# A minibinder against a Pleistophoridae eL8/eL30-family protein

A lone tyrosine is the only aromatic residue at this site, a mostly helical surface where hydrophobic side chains lie among lysines and arginines. The target is a ribosomal protein eL8/eL30/eS12/Gadd45 domain-containing protein from Pleistophoridae, and the binder is a 68-residue miniprotein. All structures and binding outcomes here are computed predictions, not measurements.

Target sequence: MTEQVYAPIIDDTFTLKDAITQVLKISSSNNKLKCGIRQVTKTLLRSDAKMVFISKEIDDKYRAVVVGLSKKSGVPVVVIESGDELADMAQLGRTTLADVKKMPKCSAVAVTDFVKHSVGRTYIEQMMSKGKLGMVE

Starting binder: SNDWFERMMEVAGAGEFMRIGPEMMDIEYEPSKAERIRRGKRLLRQIPENQPELRQIVREEIEIMEAQ

Computed backbone of the complex, before any changes:
Amino acid sequence: MTEQVYAPIIDDTFTLKDAITQVLKISSSNNKLKCGIRQVTKTLLRSDAKMVFISKEIDDKYRAVVVGLSKKSGVPVVVIESGDELADMAQLGRTTLADVKKMPKCSAVAVTDFVKHSVGRTYIEQMMSKGKLGMVE
Amino acid sequence: SNDWFERMMEVAGAGEFMRIGPEMMDIEYEPSKAERIRRGKRLLRQIPENQPELRQIVREEIEIMEAQ
Repeated sequence: MTEQVYAPIIDDTFTLKDAITQVLKISSSNNKLKCGIRQVTKTLLRSDAKMVFISKEIDDKYRAVVVGLSKKSGVPVVVIESGDELADMAQLGRTTLADVKKMPKCSAVAVTDFVKHSVGRTYIEQMMSKGKLGMVE
Repeated sequence: SNDWFERMMEVAGAGEFMRIGPEMMDIEYEPSKAERIRRGKRLLRQIPENQPELRQIVREEIEIMEAQ
């Protein structure tokens, strides 16, 4: 028996992108998301990071630093196909009508606190346990 | 004060950043000036002579601490 009757309709329409977007939105809304290579690296050095997301487009030397620090600290690193996709999932662009631009270019983000349970967090954790997420252990 | 971080990101490889970065951050939080300088000088001695750019970053931080 047993199974997760509470995830009754996680069907093909809820994707990994949706899960990551939800997790990053929750953390960002509570000021628990660090964006950019400088902030992510400092967060890792302080051992404050719980999960890190990087884009494949990140500069190789910065990738090596982030991945190495994350591996040393046991922090999972999720790899996203592009920086635009990562920025979209982290909702770094402004959607307000007029202004604009306050959209930092980010190739890395770090979650310092998931804040609360979410379907997205559960999805990510399940994908990690199945080895279906590009990860550093 | 925190210029070493940005310079190190531009100059050091990942291995050196992981080796040196944590101690540099710990030094910034050390309340004793004399101990900060002592730890900085010890760190400088641990960086191989064939990495002059990295040694210079650490040396400049020591000089800043000595001038305070």

At the start, the binder's first helix sets Phe5 against the target's Arg38, Thr41 and Lys42, and Met9 against Ile37 and Tyr62. Its second helix runs past Leu45, Arg46, Val65 and Leu69. Throughout, residues numbered below 30 are the binder's, and those from 37 upward are the target's. Each mutant is built from and compared with the reference, the best design up to that point.

## The hydrophobic centre and its borders

What does Met9Arg do in the first helix? The modelled interaction gets weaker. Met9 lies against the target's Ile37 and Tyr62, whereas the arginine mutant has no reliable placement. A positive charge probably suits this hydrophobic spot poorly, especially with basic residues nearby.

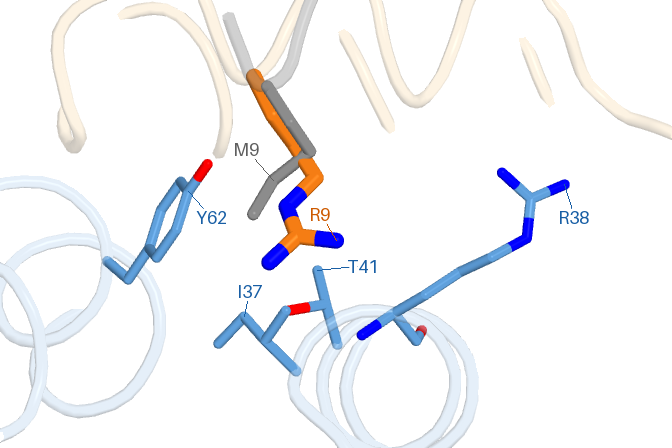
Met9Arg is laid onto the reference pose near Ile37, Arg38, Thr41 and Tyr62, with the old side chain gray, the new one orange and target residues blue. Throughout, dashed lines are the polar contacts of just the one model drawn; the text follows the consensus of the predictions, so the two can differ.

How does Phe17Met fare in the second helix? It strengthens the modelled interaction and becomes the reference. Phe17 touches the target's Thr41, Leu45 and Val65, and methionine keeps only Val65. Elsewhere, Met9 reaches Thr41 and Asp3 forms a salt bridge with Arg38, while Glu6 stops packing against Arg38 and Pro22 leaves Leu45. The slimmer, more flexible side chain may let the helices settle differently.

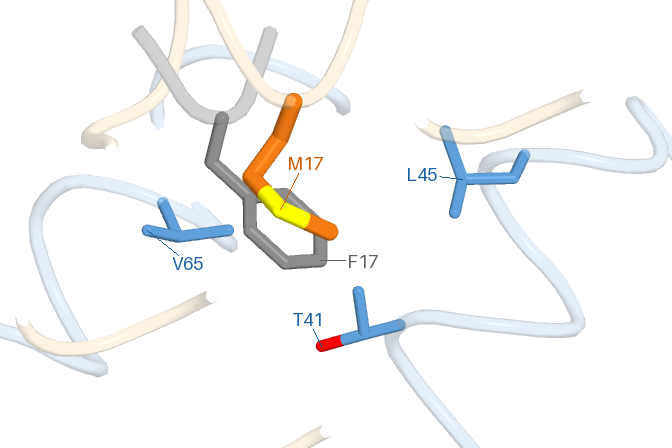
Phe17Met is shown with the target's Thr41, Leu45 and Val65.

What about Met25Phe, farther along that helix? The modelled interaction stays about the same, and the reference keeps methionine. Both side chains rest on the target's Lys42 and Leu45, but the ring gives up Arg46. One hydrophobic residue appears to stand in for another here.

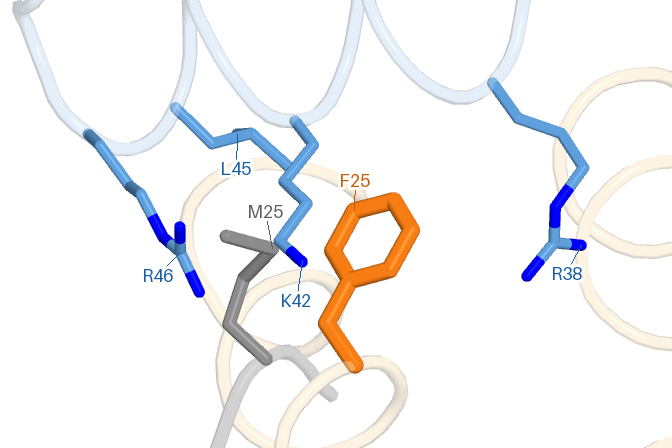
Met25Phe appears beside the target's Arg38, Lys42, Leu45 and Arg46.

What follows from Phe5Glu + Gly13Leu + Met18Asp? A far weaker modelled interaction results, with no dependable pose. In the reference, Phe5 covers the target's Arg38, Thr41 and Lys42, Met18 lies on Leu69 and Lys72, and Gly13, in the loop between the helices, grazes Val65. Acids might seem apt near basic residues, but these replace nonpolar packing surfaces, and leucine may also strain the loop. The three effects cannot be separated.

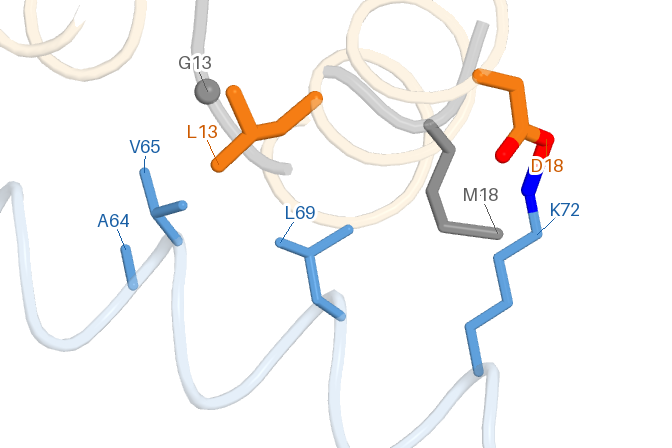
Met18Asp and Gly13Leu are drawn with the target's Ala64, Val65, Leu69 and Lys72.

## The polar rim and the connecting loop

How does the design respond to Glu10Arg + Gly15Glu + Pro22Gln? The modelled interaction grows stronger, and all three mutations enter the reference. Gly15 and Pro22 have no lasting target contacts beforehand. Now Glu15 forms a salt bridge with the target's Lys72, and Gln22 hydrogen bonds to the backbone of Leu45. Arg10 only brushes Lys61 and Tyr62, giving up the hydrogen bond that Glu10 makes to the tyrosine.

Nearby, Ala14 gains Leu69, Met17 gains Leu45 and the backbone of Ala12 bonds to Lys61, although Glu28 loses its salt bridges to Arg38 and Lys42. Replacing glycine and proline could also steady the second helix. No single mutation can take the credit.

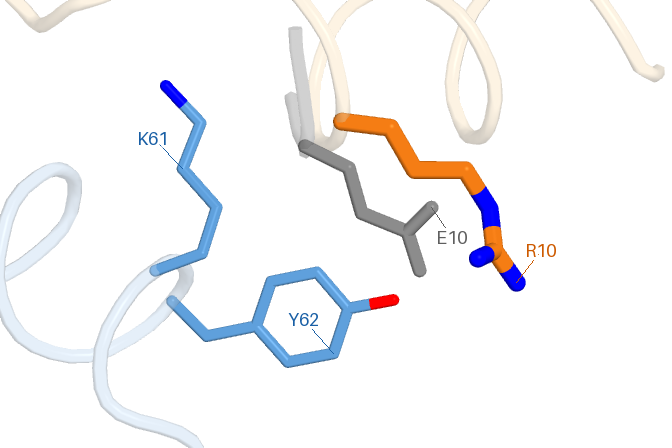
Glu10Arg is shown next to the target's Lys61 and Tyr62.

What happens with Ala12Val in the loop? The modelled interaction weakens. Ala12 hydrogen bonds through its backbone to the target's Lys61, while valine merely skims Val65. Arg10 picks up Tyr62, but Gln22 loses its bond to Leu45. A branched side chain may shift the loop and the helix that follows.

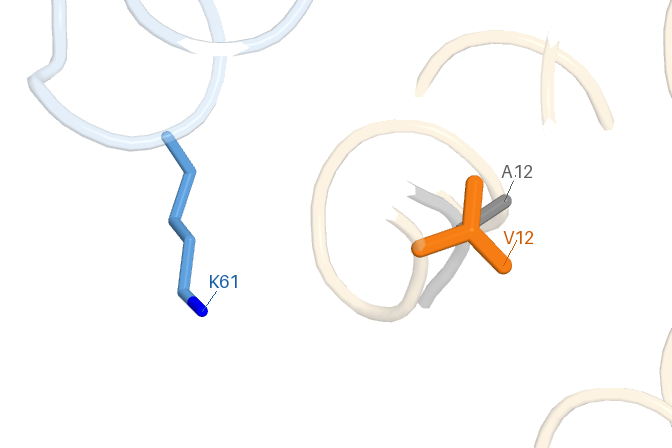
Ala12Val is drawn with the target's Lys61.

Where does Ala12Thr + Ala14Trp + Met17Glu lead? It leaves the modelled interaction much weaker, and the binder cannot be placed with confidence. In the reference, Ala12 bonds to the target's Lys61, Ala14 fits against Gly68 and Leu69, and Met17 touches Leu45. Tryptophan may be too large for the close approach over Gly68, glutamate brings charge to a hydrophobic patch, and threonine branches as valine does. Any of these could contribute.

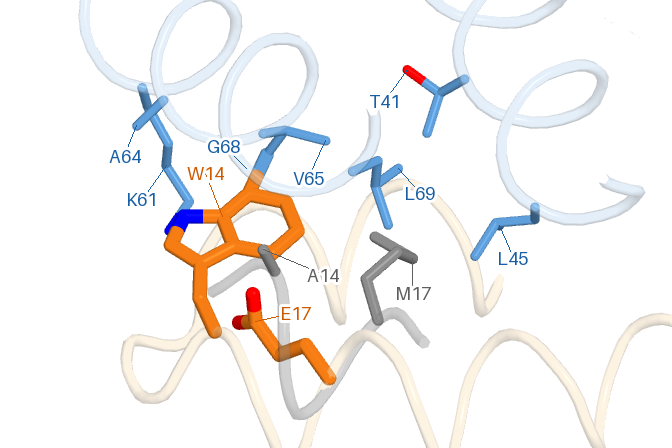
Ala14Trp and Met17Glu appear among target residues including Leu45, Val65, Gly68 and Leu69.

## The surface from Ile37 to Arg46

What is the effect of Phe5Trp? The modelled interaction becomes far weaker. Tryptophan keeps the phenylalanine's contacts with the target's Arg38, Thr41 and Lys42, reaches Leu45 and adds a hydrogen bond to Thr41. However, Met17 and Gln22 both lose their hold on Leu45, and Ala12 its bond to Lys61. The larger ring seems to gain its contacts by displacing other parts of the binder.

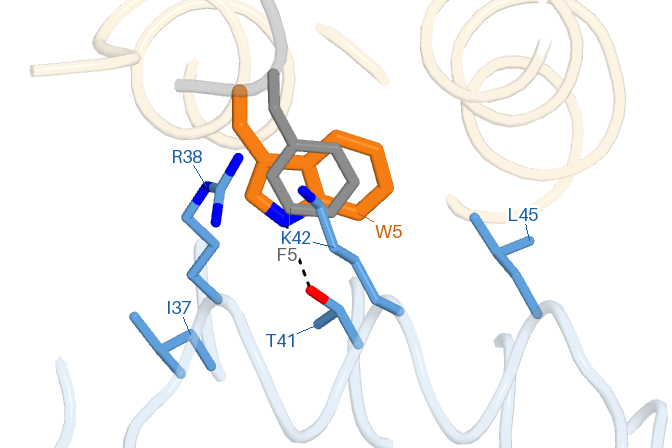
Phe5Trp is shown against the target's Ile37, Arg38, Thr41, Lys42 and Leu45.

And Phe5Gln, at the same position? Here the modelled interaction is weaker, though by less than with tryptophan. Glutamine hydrogen bonds to the backbone of the target's Arg38 and lies along Arg38 and Lys42, but no longer covers Thr41. Arg10 gains a salt bridge to Asp59, while Ala12 lets go of Lys61. The new polar contacts apparently do not make up for the ring's flat, nonpolar face.

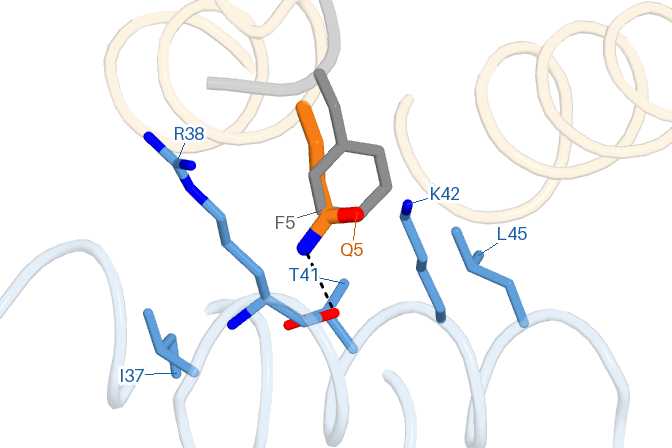
Phe5Gln is shown with the target's Ile37, Arg38, Thr41, Lys42 and Leu45.

What comes of Met9Trp + Gln22Phe + Met25Phe? The modelled interaction weakens sharply, and no trustworthy pose emerges. In the reference, Met9 nestles among the target's Ile37, Thr41, Tyr62 and Val65, Gln22 bonds to the Leu45 backbone, and Met25 spans Lys42, Leu45 and Arg46. Met25Phe alone was neutral in an earlier reference, so suspicion falls more on crowding at position 9 or the lost amide at 22, though neither is isolated.

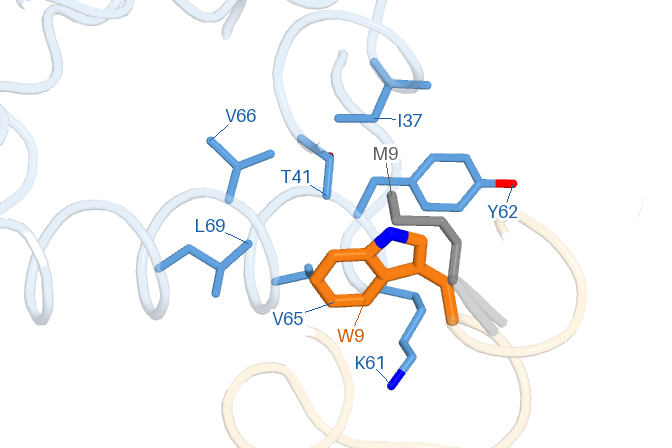
Met9Trp is laid onto the reference pose among target residues including Ile37, Thr41, Tyr62 and Val65.

What does Gln22Ile do by itself? It makes the modelled interaction far weaker. Glutamine's side chain donates a hydrogen bond to the backbone of the target's Leu45, which isoleucine cannot do, and the mutant has no settled position on the target. Branching close to the binder's backbone may also fit badly at this point in the helix.

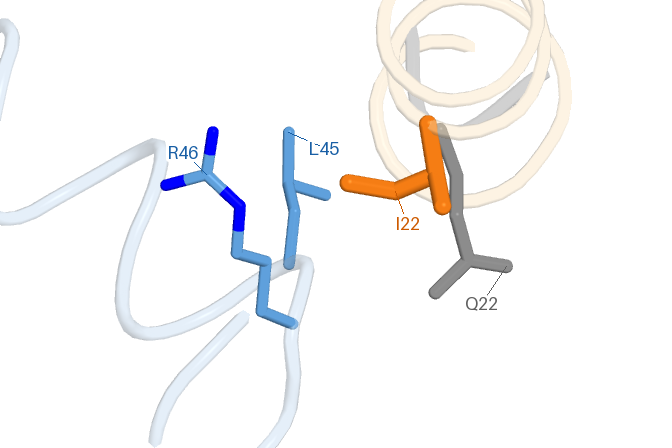
Gln22Ile is laid onto the reference pose beside the target's Leu45 and Arg46.

How does Arg19Val + Tyr29Glu compare? With this pair the modelled interaction gets stronger, and both mutations are carried forward. Tyr29 rests on the target's Arg46 and hydrogen bonds to it, while Glu29 makes a salt bridge instead. Position 19 has no sustained target contact either way. The charge pair is a plausible cause, as is a more negative binder facing a basic site, but the mutations are not tested apart. The bond from Ala12 to Lys61 disappears, so it is evidently dispensable.

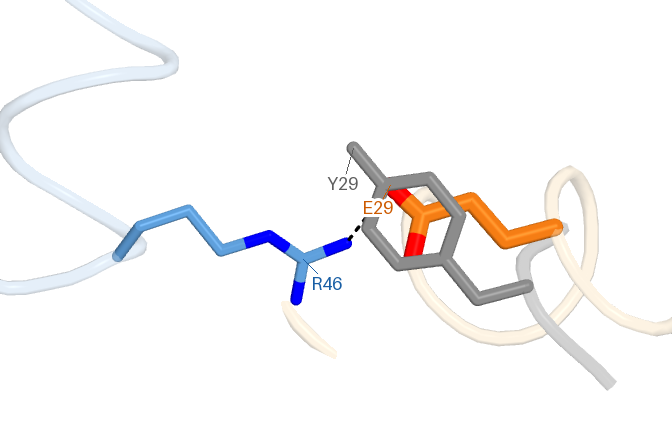
Tyr29Glu is drawn with the target's Arg46.

## The two ends of the interface

What changes with Arg10Phe + Met18Phe? The modelled interaction is weaker than the reference's. Phe10 leans on the target's Lys61, which arginine hardly reaches, and Phe18 meets Leu69 and Lys72 just as methionine does. Meanwhile Ala14 loses Leu69, and Glu6 loses a hydrogen bond to Tyr62. The rigid rings may disturb neighbouring contacts, but which matters more is unclear.

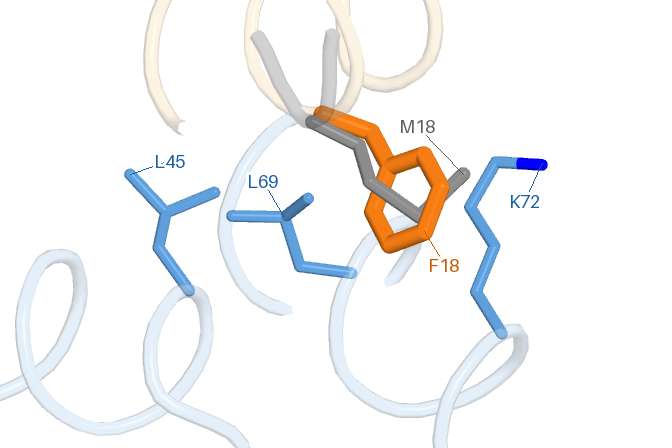
Met18Phe appears with the target's Leu45, Leu69 and Lys72.

How about Phe5Asn + Glu29Val? Together they weaken the modelled interaction. Asn5 bonds to the backbone of the target's Arg38 and still touches Thr41 and Lys42, but offers less surface than the ring. Val29 gives up the salt bridge to Arg46 and finds no replacement. Glu6 shifts from Tyr62 toward Ile37 and Arg38, and Gln22 packs against Leu45 as Met17 leaves it. The result resembles Phe5Gln, although either mutation could be responsible.

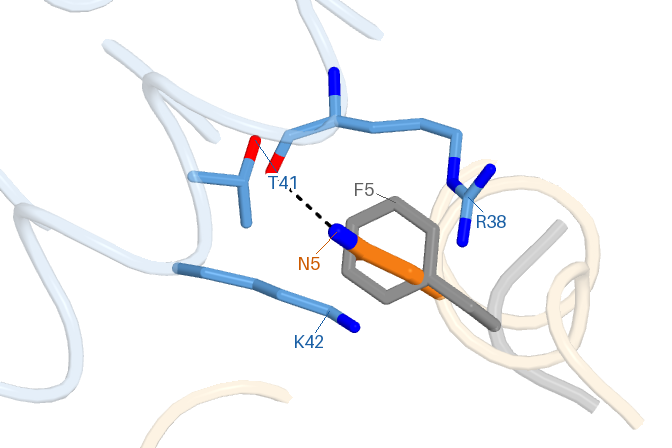
Phe5Asn is shown beside the target's Arg38, Thr41 and Lys42.

What does Gln22Leu bring? A weaker modelled interaction follows, though the drop is smaller than with isoleucine. Leucine packs against the target's Leu45 and Arg46 in place of glutamine's hydrogen bond to the Leu45 backbone, and Glu6 loses its bond to Tyr62. Leucine generally suits a helix better than isoleucine, which may explain the difference, but this edge seems to prefer a polar amide to either.

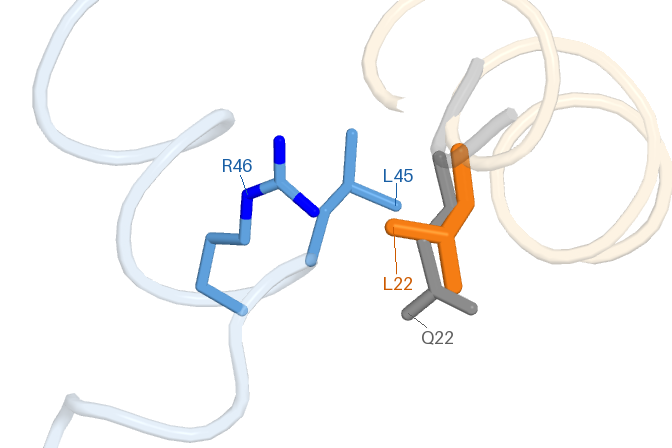
Gln22Leu is drawn with the target's Leu45 and Arg46.

What is the result of Asp26Thr? The modelled interaction is essentially unchanged, so aspartate stays. Asp26 forms a salt bridge with the target's Arg46, while threonine makes no persistent contact. Glu29 also pairs with that arginine, which may make the second acid redundant.

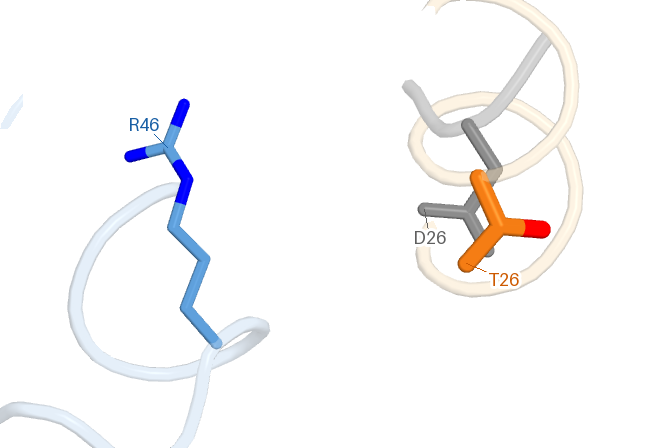
Asp26Thr is shown near the target's Arg46.

What does Met25Phe do in the present reference? The modelled interaction gets stronger, and the mutation is kept. The ring retains the target's Lys42 and Leu45 and trades Arg46 for Arg38, which it did not pack against before. Phe5 gains Ile37, Gln22 packs against Leu45 and Arg10 pairs with Asp59. In exchange, Met9 leaves Thr41, Met17 leaves Leu45 and Glu6 loses its bond to Tyr62. Since this mutation was neutral earlier, its value probably depends on the changes made in between.

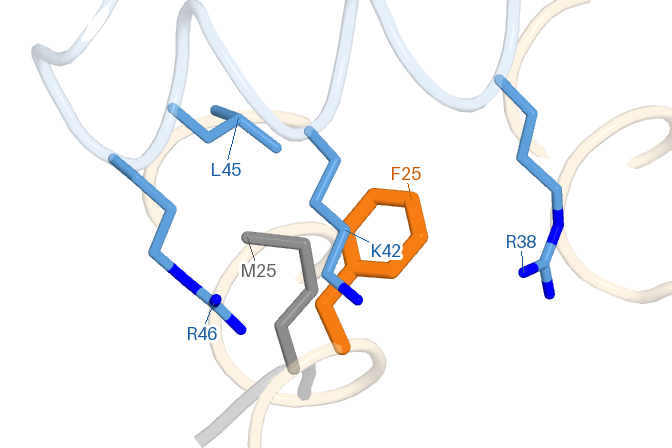
Met25Phe is drawn with the target's Arg38, Lys42, Leu45 and Arg46.

## The whole interface

That last mutant is the best design overall, with a confidently predicted interface and a modelled interaction far stronger than the starting binder's. It carries Glu10Arg + Gly15Glu + Phe17Met + Arg19Val + Pro22Gln + Met25Phe + Tyr29Glu.

Final binder: SNDWFERMMRVAGAEEMMVIGQEMFDIEEEPSKAERIRRGKRLLRQIPENQPELRQIVREEIEIMEAQ

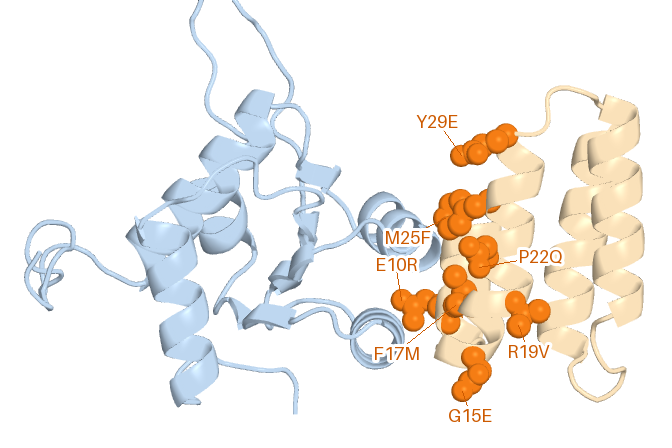
The final complex shows the target in pale blue and the binder in pale orange, with side chains that differ from the start as orange spheres.

The predictions favor a hydrophobic centre of carefully sized side chains. On the binder, that means phenylalanine at 5 against the target's Ile37, Arg38 and Thr41, and flexible methionines at 9, 17 and 18 along Ile37, Tyr62, Val65 and Leu69. Small Ala14 lies over Gly68, and Ala12 is preferred in the loop. Beside Leu45, glutamine does best at 22, with phenylalanine at 25 once the other mutations are in place.

Around this centre, the predictions favor complementary charges: Asp3 and Glu28 toward the target's Arg38, Glu15 toward Lys72, Glu29 toward Lys42 and Arg46, and Arg10 toward Asp59. These pairs are not individually proven, and the acid at 26 appears optional. The changes to avoid are tryptophan or a polar residue at 5, arginine at 9, valine at 12 and hydrophobic replacements at 22. Acids or larger rings elsewhere in the centre also look unfavorable, though that evidence comes mostly from combined mutations.